The target is a CYTH domain-containing protein from Thermosporothrix, and the sequence here may represent just one domain of it. The site lies mostly on beta strands, with a loop residue and a short stretch of helix, and mixes charged side chains with hydrophobic ones. The binder is a nanobody (VHH), numbered sequentially along its chain rather than by an antibody scheme. All structures and binding outcomes here are computed predictions, with no affinity measurements behind them.

Target sequence: MIEVEYKGRLTPEMLNTVHYKLQTSSAPKTIQNTDIYYDTANWDLLRQAVFVRIRNQHVLEFKFNEHKDRSHIQSTEHTFFLADMNASWNNLFTSFLPDWQPASTIEEAIARNALSPLATIRNTRQIYTYQAMKISIDHVEELGDFLEIEIQCESTAELPLAHQRISSFLEDLPFQRLKVGYVELWLQKFNHKAYEVGHYQ

Starting nanobody: EVQLQASGGGLVQAGGSLRLSCAASRSISRLFEVGWYRQAPGKQRELVASIRFDGRINYPDSVKGRFAISRDNAENTVYLQMNSLKPEDTAVYYCNTLTWDEREFWGQGTQVTVSS

The two are predicted to dock like this:
């Protein structure tokens, strides 16, 4: 599965247009996500472009880039369900933090390794399914409103049509694609020193 | 990715009971939300019951107190117990899931017909 994703800010005028376009869709699903991102005091994960978060106190996720070969870089996400009572996430922490001290629970690991919250992102997301697109209208505390449109493709042959469908939906909007996630925007606003660290090569 | 198979529909007299089952192709303990929707002829599909990963359950007022959703993680199955059925409950019932990567999957419907 290959994901085609567009994300951008919403103005109030854009939000009105999006709601008009979605007026014939099913009622959205509304979810609330609290994402707490963790790092060391020296931002050792951020310096490696590694993002570690716990969503809703249930899901631990690592996001980072991984080389498949010399000319190919791929963004990788690893997800761990904390209820599984499986501490295999220690192996992934060790990969990025050489002095990592393994623990049996994530709470113990955070304390033992002096991890602390880097950012807390609180998002109320309304999810629509419209013409094979997943359309999310996000209200992110302290950051504002955002639109995300996503199509799942089975093969690279489907990518041009997916881009065309999304572009058609966005045609009458002054949409500017964001190249960063909410955690980067949060750091830009509330922790500029950390934000600058994430941009170093 | 998630296949859902609903069963247990049928014809029942008003005041009667039915139990619907929804079997999932993967562990329901790893799904964000599983639920039941229904659609009567000429009406929009509406939520009937949902259960979240944390056990939180939601019912609309129209079925609250008469319907009960439950899950069996060992059997990867979600149930809808429908009691005190009314002719207004006549509909096709669909099970549905939302994954943690926010993908929605639907089962095929099962017909419930409540005679007066």
């Amino acid at each position: 599965m290959i994901e085609v994703e567009y994300k951008g800010r919403l103005t109030p005028e854009m939000l009105n247009t999006v709601h008009y376009k979605l007026q014939t869709s099913s009622a959205p699903k509304t979810i609330q996500n609290t994402d707490i991102y963790y790092d060391t005091a020296n931002w050792d994960l951020l310096r490696q472009a590694v993002f570690v978060r716990i969503r809703n106190q249930h899901v631990l996720e690592f996001k980072f880039n991984e080389h498949k070969d010399r000319s190919h870089i791929q963004s990788t996400e690893h997800t761990f369900f904390l209820a599984d009572m499986n501490a295999s996430w220690n192996n992934l922490f060790t990969s990025f933090l050489p002095d990592w001290q393994p623990a049996s629970t994530i709470e113990e690991a955070i304390a033992r390794n002096a991890l602390s919250p880097l950012a807390t992102i609180r998002n109320t997301r309304q999810i629509y399914t419209y013409q094979a697109m997943k359309i999310s209208i996000d209200h992110v505390e302290e950051l504002g409103d955002f639109l995300e449109i996503e199509i799942q493709c089975e093969s690279t042959a489907e990518l041009p049509l997916a881009h065309q469908r999304i572009s058609s939906f966005l045609e009458d909007l002054p949409f500017q694609r964001l190249k960063v996630g909410y955690v980067e925007l949060w750091l830009q606003k509330f922790n500029h020193k950390a934000y600058e660290v994430g941009h170093y090569q | 990715e998630v296949q859902l198979q609903a069963s247990g529909g049928g014809l029942v007299q008003a005041g009667g009971s039915l139990r619907l089952s929804c079997a999932a192709s993967r562990s329901i303990s790893r799904l964000f939300e599983v639920g039941w929707y229904r659609q009567a002829p000429g009406k929009q599909r509406e939520l009937v019951a949902s259960i979240r990963f944390d056990g939180r359950i939601n019912y609309p007022d129209s079925v609250k107190g008469r319907f009960a959703i439950s899950r069996d993680n060992a059997e990867n199955t979600v149930y809808l117990q429908m009691n005190s059925l009314k002719p207004e409950d006549t509909a096709v019932y669909y099970c549905n899931t939302l994954t943690w990567d926010e993908r929605e999957f639907w089962g095929q419907g099962t017909q419930v017909t409540v005679s007066s």

In the starting model, W100 of the binder's CDR3 lies against target R55, N56, H58, V59 and F81, while binder E102 rests on target I31 and I127 and pairs with R125 and K134. Target K29 is surrounded by binder E33, Y37, N96, L98 and E104. CDR1 and CDR2 add contacts through R30, F32 and F53. Each design below is made from, and compared with, the working design, meaning the best one so far.

Design 1, E33->S/F53->H, is predicted to bind much more weakly. In CDR1, E33 forms a salt bridge with target K29, and in CDR2, F53 lies against target N56 and H58. Neither replacement keeps a stable contact. Serine is short and uncharged, and histidine is more polar than phenylalanine, so either could contribute to the loss.

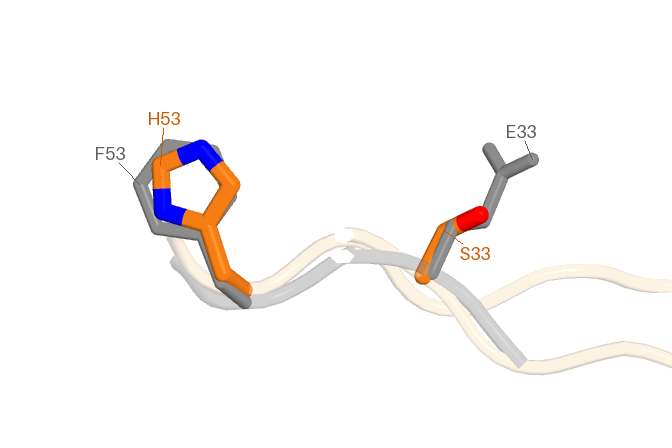
F53->H and E33->S, with the old binder laid onto the new pose and no target residue near enough to draw; in close-ups, old side chains are gray, new ones orange and target residues blue. These views use one predicted model apiece and draw its polar contacts as dashes; the discussion ignores those that don't recur across predictions.

With D101->K in CDR3, design 2 increases predicted affinity. The aspartate only grazes target K134, whereas the lysine forms salt bridges with target E61 and E77 and a hydrogen bond to T79. A long, positive side chain appears to suit this acidic patch better than a short, negative one. This becomes the working design.

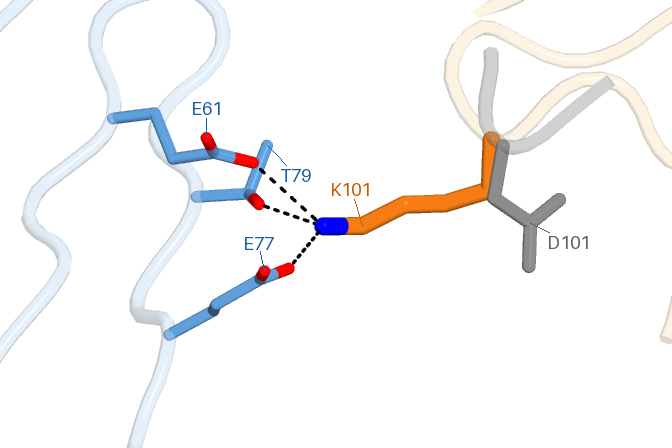
D101->K with target E61, E77 and T79.

Design 3, K101->V/E104->Y, is strongly disfavored by the calculation. No reliable binding pose emerges, so the new contacts are unknown. The mutations remove charged partners from two places in CDR3: K101 for target E61 and E77, and E104 for target K29. Losing both is a plausible cause, though their shares cannot be separated.

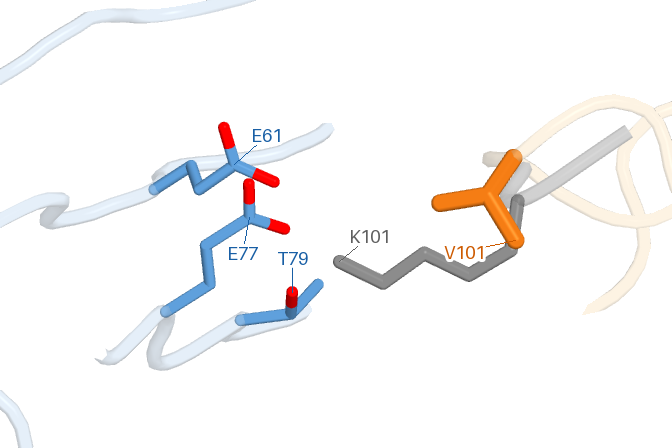
K101->V laid onto the earlier design's pose, with target E61, E77 and T79.

L98->G, design 4, is predicted to impair binding severely. This CDR3 leucine only brushes target K29 and I31 in the working design, yet without it the model cannot place the nanobody with confidence. Such light contacts do not explain the effect. The leucine may support the loop's shape, which a flexible glycine with no side chain would loosen.

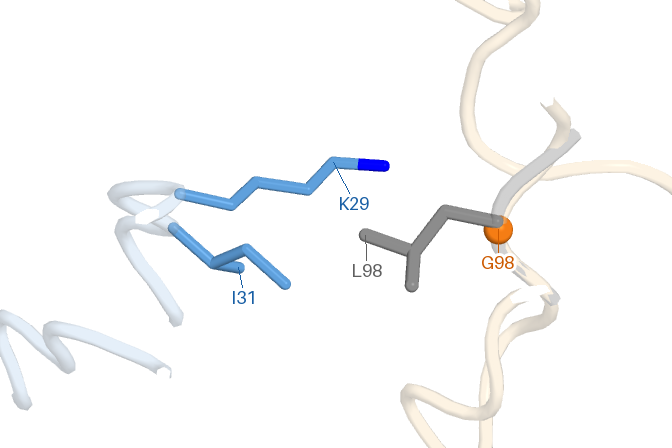
L98->G with target K29 and I31.

Predicted affinity decreases sharply in design 5, K101->S/R103->N. Again the pose is uncertain. Serine cannot reproduce the lysine's salt bridges to target E61 and E77, while R103, also in CDR3, has only a marginal contact with target Q152 to lose. The visible contacts point toward position 101, but the arginine may matter in ways they do not show.

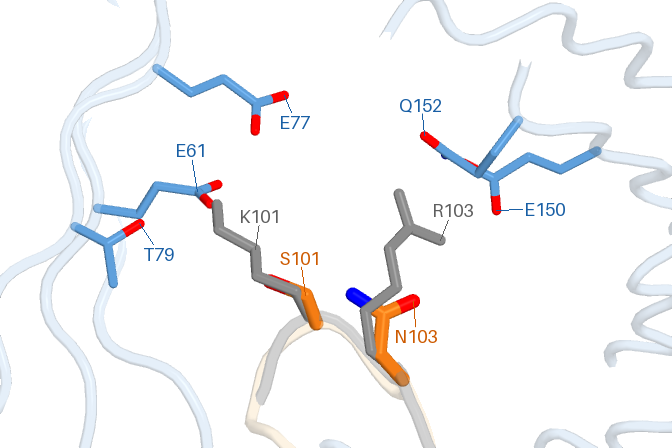
K101->S and R103->N laid onto the earlier design's pose, with target E61, E77, T79, E150 and Q152.

Design 6 carries R52->Y in CDR2 and is predicted to bind far more weakly. The arginine just reaches target Q32, and the tyrosine finds no lasting partner. The pose shifts, breaking the hydrogen bonds from binder Y37 to target K29 and from binder K101 to target T79. A rigid ring seems to fit poorly where the flexible arginine sits, with consequences across the interface.

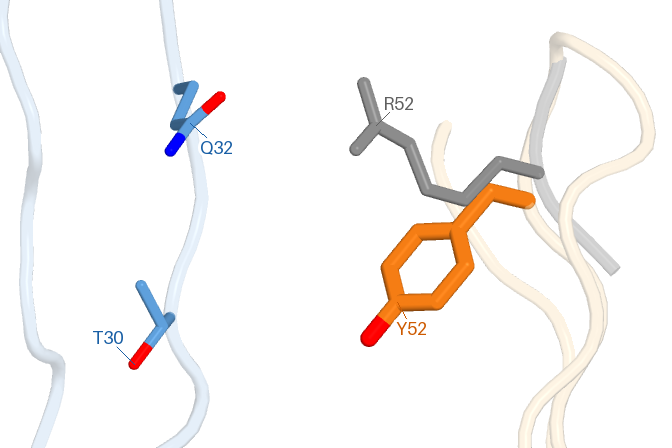
R52->Y with target T30 and Q32.

R30->K/E104->D, design 7, leaves predicted affinity about the same. In CDR1, lysine reproduces the arginine's packing against target F81 and its salt bridge to D84. The shorter D104 still touches target K29 but no longer forms a salt bridge with it. The bridges from binder E33 to target K29 and binder K101 to target E61 also disappear, suggesting that not every ion pair is essential. Neither mutation is kept.

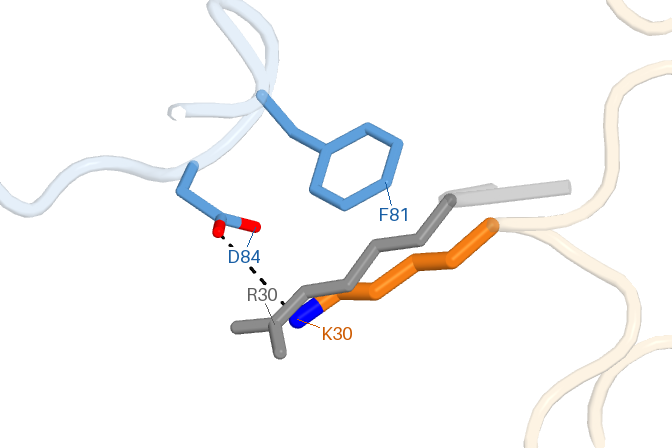
R30->K with target F81 and D84.

The calculation heavily disfavors design 8, N96->R/E102->P. It yields no dependable pose. Both positions are in CDR3, where N96 hydrogen-bonds to target K29 and E102 bridges target R125 and K134 while resting on I31 and I127. Arginine would put a positive charge beside the target's lysine, and proline removes the acid and constrains the backbone. Either could be disruptive.

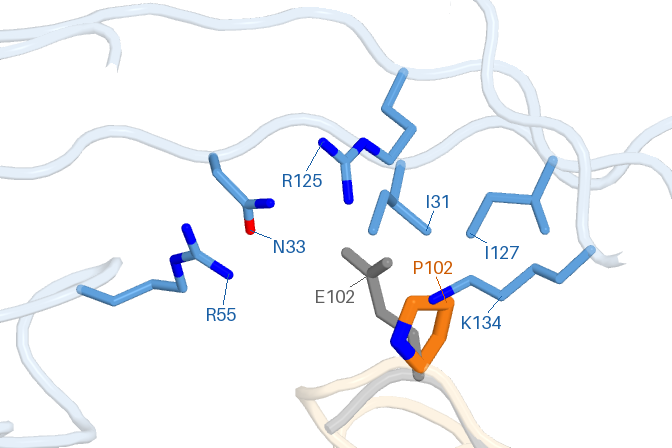
E102->P laid onto the earlier design's pose, with target I31, N33, R55, R125, I127 and K134.

Design 9, R56->N/R103->Y, is also predicted to impair binding greatly. The complex has no well-defined arrangement, although R56 in CDR2 only skims target Q32 and R103 only skims target Q152. Direct contacts do not account for this result. The removal of two positive charges or a change in loop shape might.

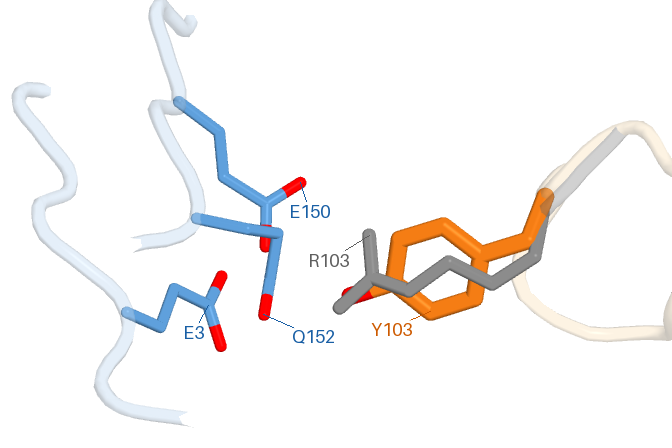
R103->Y laid onto the earlier design's pose, with target E3, E150 and Q152.

For design 10, F53->G/R103->I, predicted affinity decreases steeply. Glycine gives up the ring that lies against target N56 and H58, and isoleucine makes no persistent contact. Binder W100 also loses its contact with target N56, so F53 may help seat the tryptophan. All three designs that replace R103 fare badly, but each includes a second mutation.

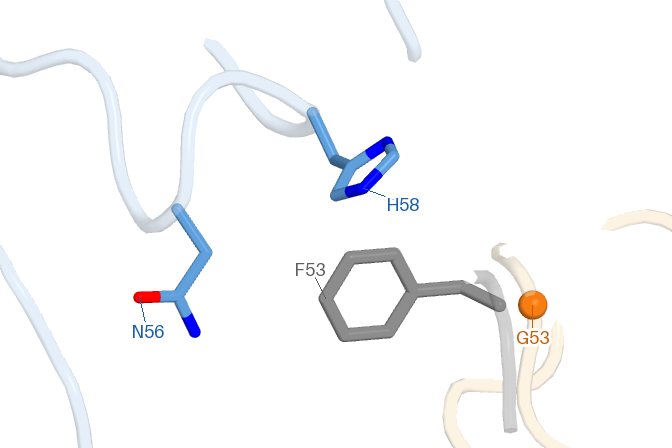
F53->G with target N56 and H58.

Design 11, R56->I/E104->D, is predicted to bind about as tightly as the working design. Isoleucine drops the faint contact with target Q32. This time D104 keeps both the packing and the salt bridge with target K29, while binder E33 loses its own bridge to that lysine. Either acid seems acceptable at 104, and arginine appears dispensable at 56. The working design is unchanged.

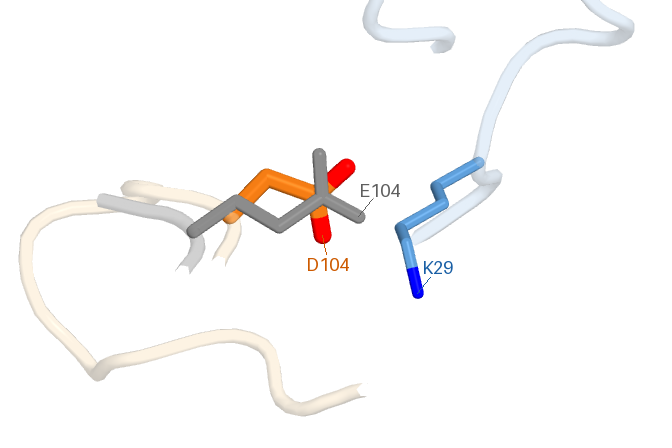
E104->D with target K29.

Design 12, R30->L/F32->Y in CDR1, is predicted to improve binding. Leucine stays against target F81, a good hydrophobic match, while giving up the salt bridge to D84. Tyrosine preserves the ring's contact with target I31, and its hydroxyl allows a new hydrogen bond to the backbone of target Q32. Binder R52 now hydrogen-bonds to Q32 as well, and binder L98 settles against I31, although the bridge from binder E33 to target K29 is lost. A closer fit along this strand may explain the gain, which belongs to the pair. Both mutations join K101 in the working design.

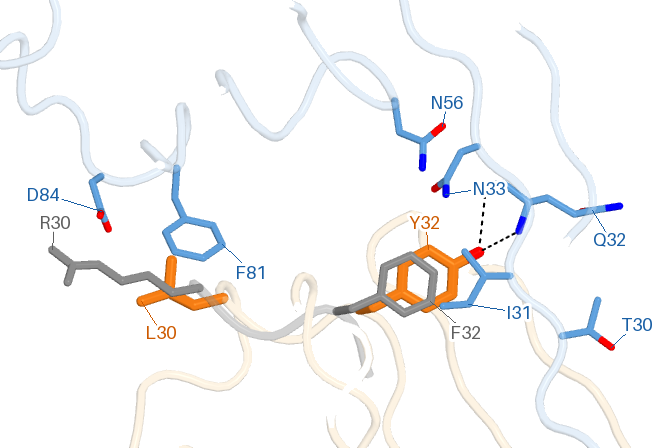
F32->Y and R30->L with target T30, I31, Q32, N33, N56, F81 and D84.

S29->Y/R56->I, design 13, makes little difference to predicted affinity. In CDR1, the tyrosine retains the serine's backbone hydrogen bond to target H58, lies against A83 and D84 on the target helix, and hydrogen-bonds to D84. Isoleucine again loses the slight contact with target Q32. The added contacts bring no clear net benefit, and the pair is not carried forward.

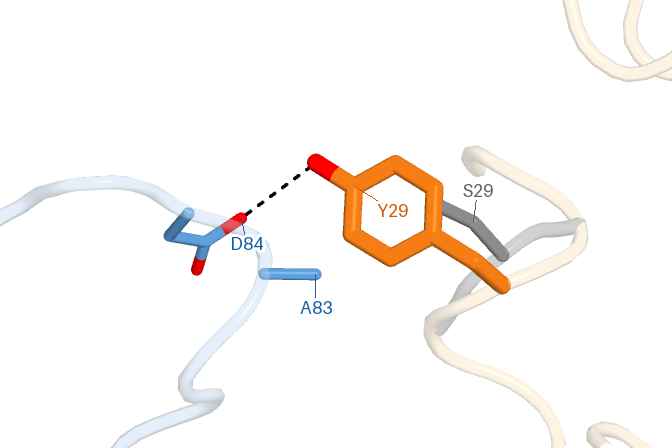
S29->Y with target A83 and D84.

Design 14, R56->G/L98->E, is predicted to bind more weakly. Glycine makes no contact. The glutamate keeps the leucine's contact with target I31 and adds packing and a salt bridge with K29, and binder E102 gains a backbone hydrogen bond to target K134. However, binder Y37 loses its hydrogen bond to K29, and binder E104 its packing there. Another acid may simply compete with the lysine's existing partners while placing charge against hydrophobic I31. The glycine could also loosen CDR2.

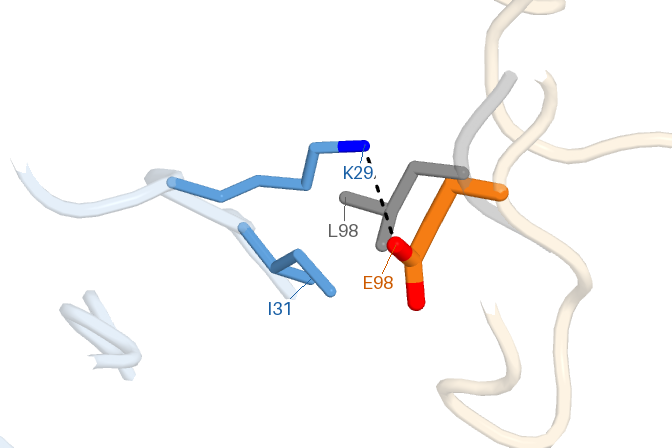
L98->E with target K29 and I31.

The calculation is roughly indifferent to design 15, S29->Y/I57->K. Tyrosine again meets target A83 and D84 and hydrogen-bonds to D84, but the backbone bond to target H58 is gone. Position 57 in CDR2 has no regular target partner with either side chain. The exchange of contacts appears to balance out, and the working design stands.

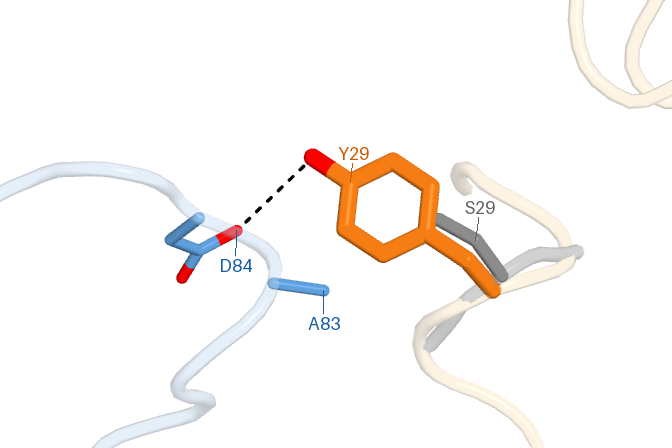
S29->Y with target A83 and D84.

Design 16, L30->F/E102->Y, decreases predicted affinity. Phenylalanine keeps the contact with target F81 and extends it to D84. Tyrosine still rests on target I31 and I127, and forms hydrogen bonds to N33 and R55 and a backbone bond to K134, but the salt bridges to R125 and K134 are lost. Binder E33 and L98 both regain contact with target K29. The additions probably fail to make up for removing an acid from between two basic residues, though the phenylalanine may share responsibility.

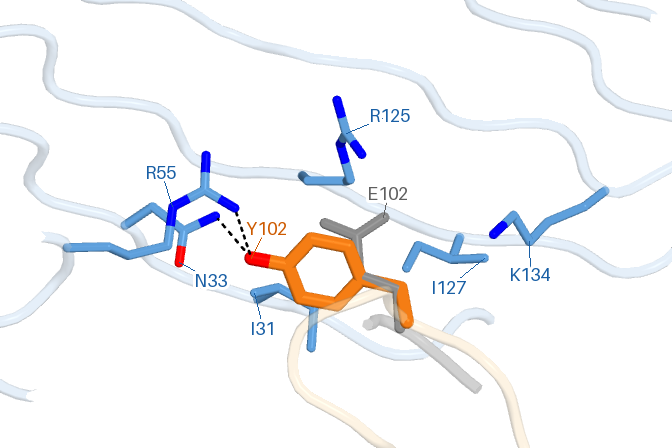
E102->Y with target I31, N33, R55, R125, I127 and K134.

V34->M in CDR1, design 17, has essentially no effect on predicted binding. Neither side chain engages the target consistently, so this swap of one hydrophobic residue for another appears to be tolerated without adding anything. Valine is retained.

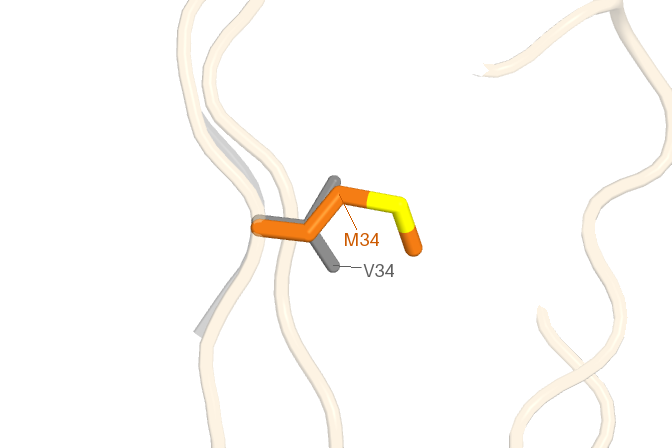
V34->M, with no target residue close enough to be drawn.

Design 18, S29->Y/L31->F in CDR1, is favored by the calculation. Tyrosine gives up the backbone bond to target H58, but now lies against F81 as well as A83 and D84, and hydrogen-bonds to D84. Position 31 has no sustained target contact before or after. Since the other two designs with Y29 are neutral and lack its contact with F81, F31 may help by positioning the loop, although it is never tested alone. Both mutations are kept.

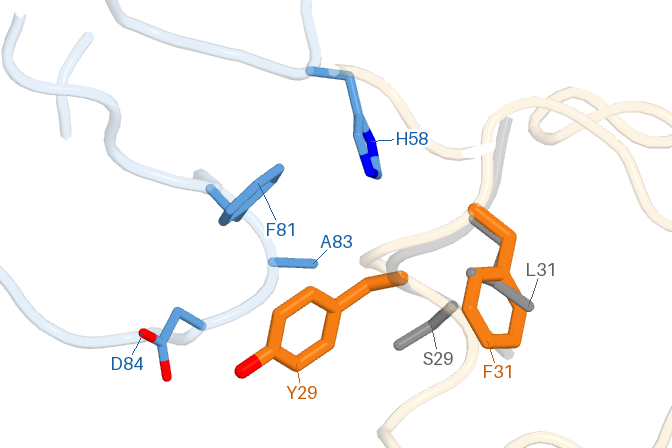
S29->Y and L31->F with target H58, F81, A83 and D84.

Design 18 is the best overall. It carries S29->Y/R30->L/L31->F/F32->Y/D101->K, has a confidently modelled interface, and is predicted to bind much more tightly than the starting nanobody.

Final nanobody: EVQLQASGGGLVQAGGSLRLSCAASRSIYLFYEVGWYRQAPGKQRELVASIRFDGRINYPDSVKGRFAISRDNAENTVYLQMNSLKPEDTAVYYCNTLTWKEREFWGQGTQVTVSS

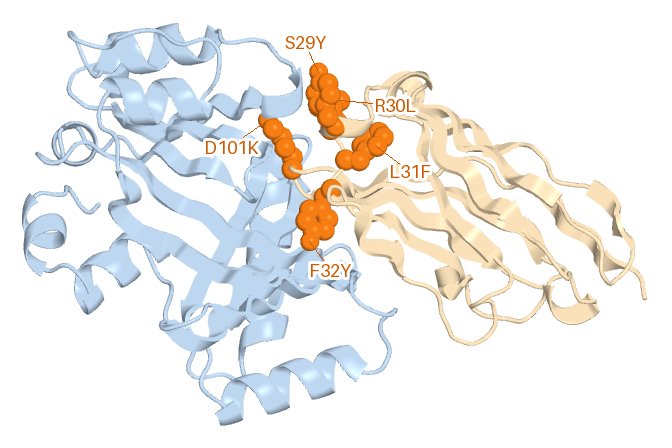
The whole final complex, with the target pale blue, the binder pale orange and the side chains that differ from the start as orange spheres.

The predictions favor a binder that covers the target's hydrophobic spots and complements the charges around them. Target F81 is covered by binder Y29, L30 and W100, with Y29 also hydrogen-bonding to target D84. W100, never varied, spans target R55, N56, H58 and V59 too, next to the ring of binder F53. Target I31 takes binder L98 and Y32, while Y32 and the flexible R52 supply hydrogen bonds to target Q32. F31 accompanies these CDR1 contacts without making any itself.

In CDR3, the calculations favor an acid at 102 for target R125 and K134, and an acid at 104 for target K29, supported by hydrogen bonds from binder Y37 and N96. Lysine is preferred at 101, although the final model retains only its packing against target T79, so its earlier salt bridges are a tentative explanation. Binder positions 34, 56 and 57 tolerate some substitution, and the salt bridge from E33 appears optional.

The clearest predicted liabilities are glycine at 98 and tyrosine at 52. Paired mutations also argue, less directly, against adding charge at 96 or 98, removing it from 101, 102 or 104, and replacing F53 or R103. Extra contacts alone do not ensure higher predicted affinity, and a side chain that hardly meets the target can still matter to the modelled pose.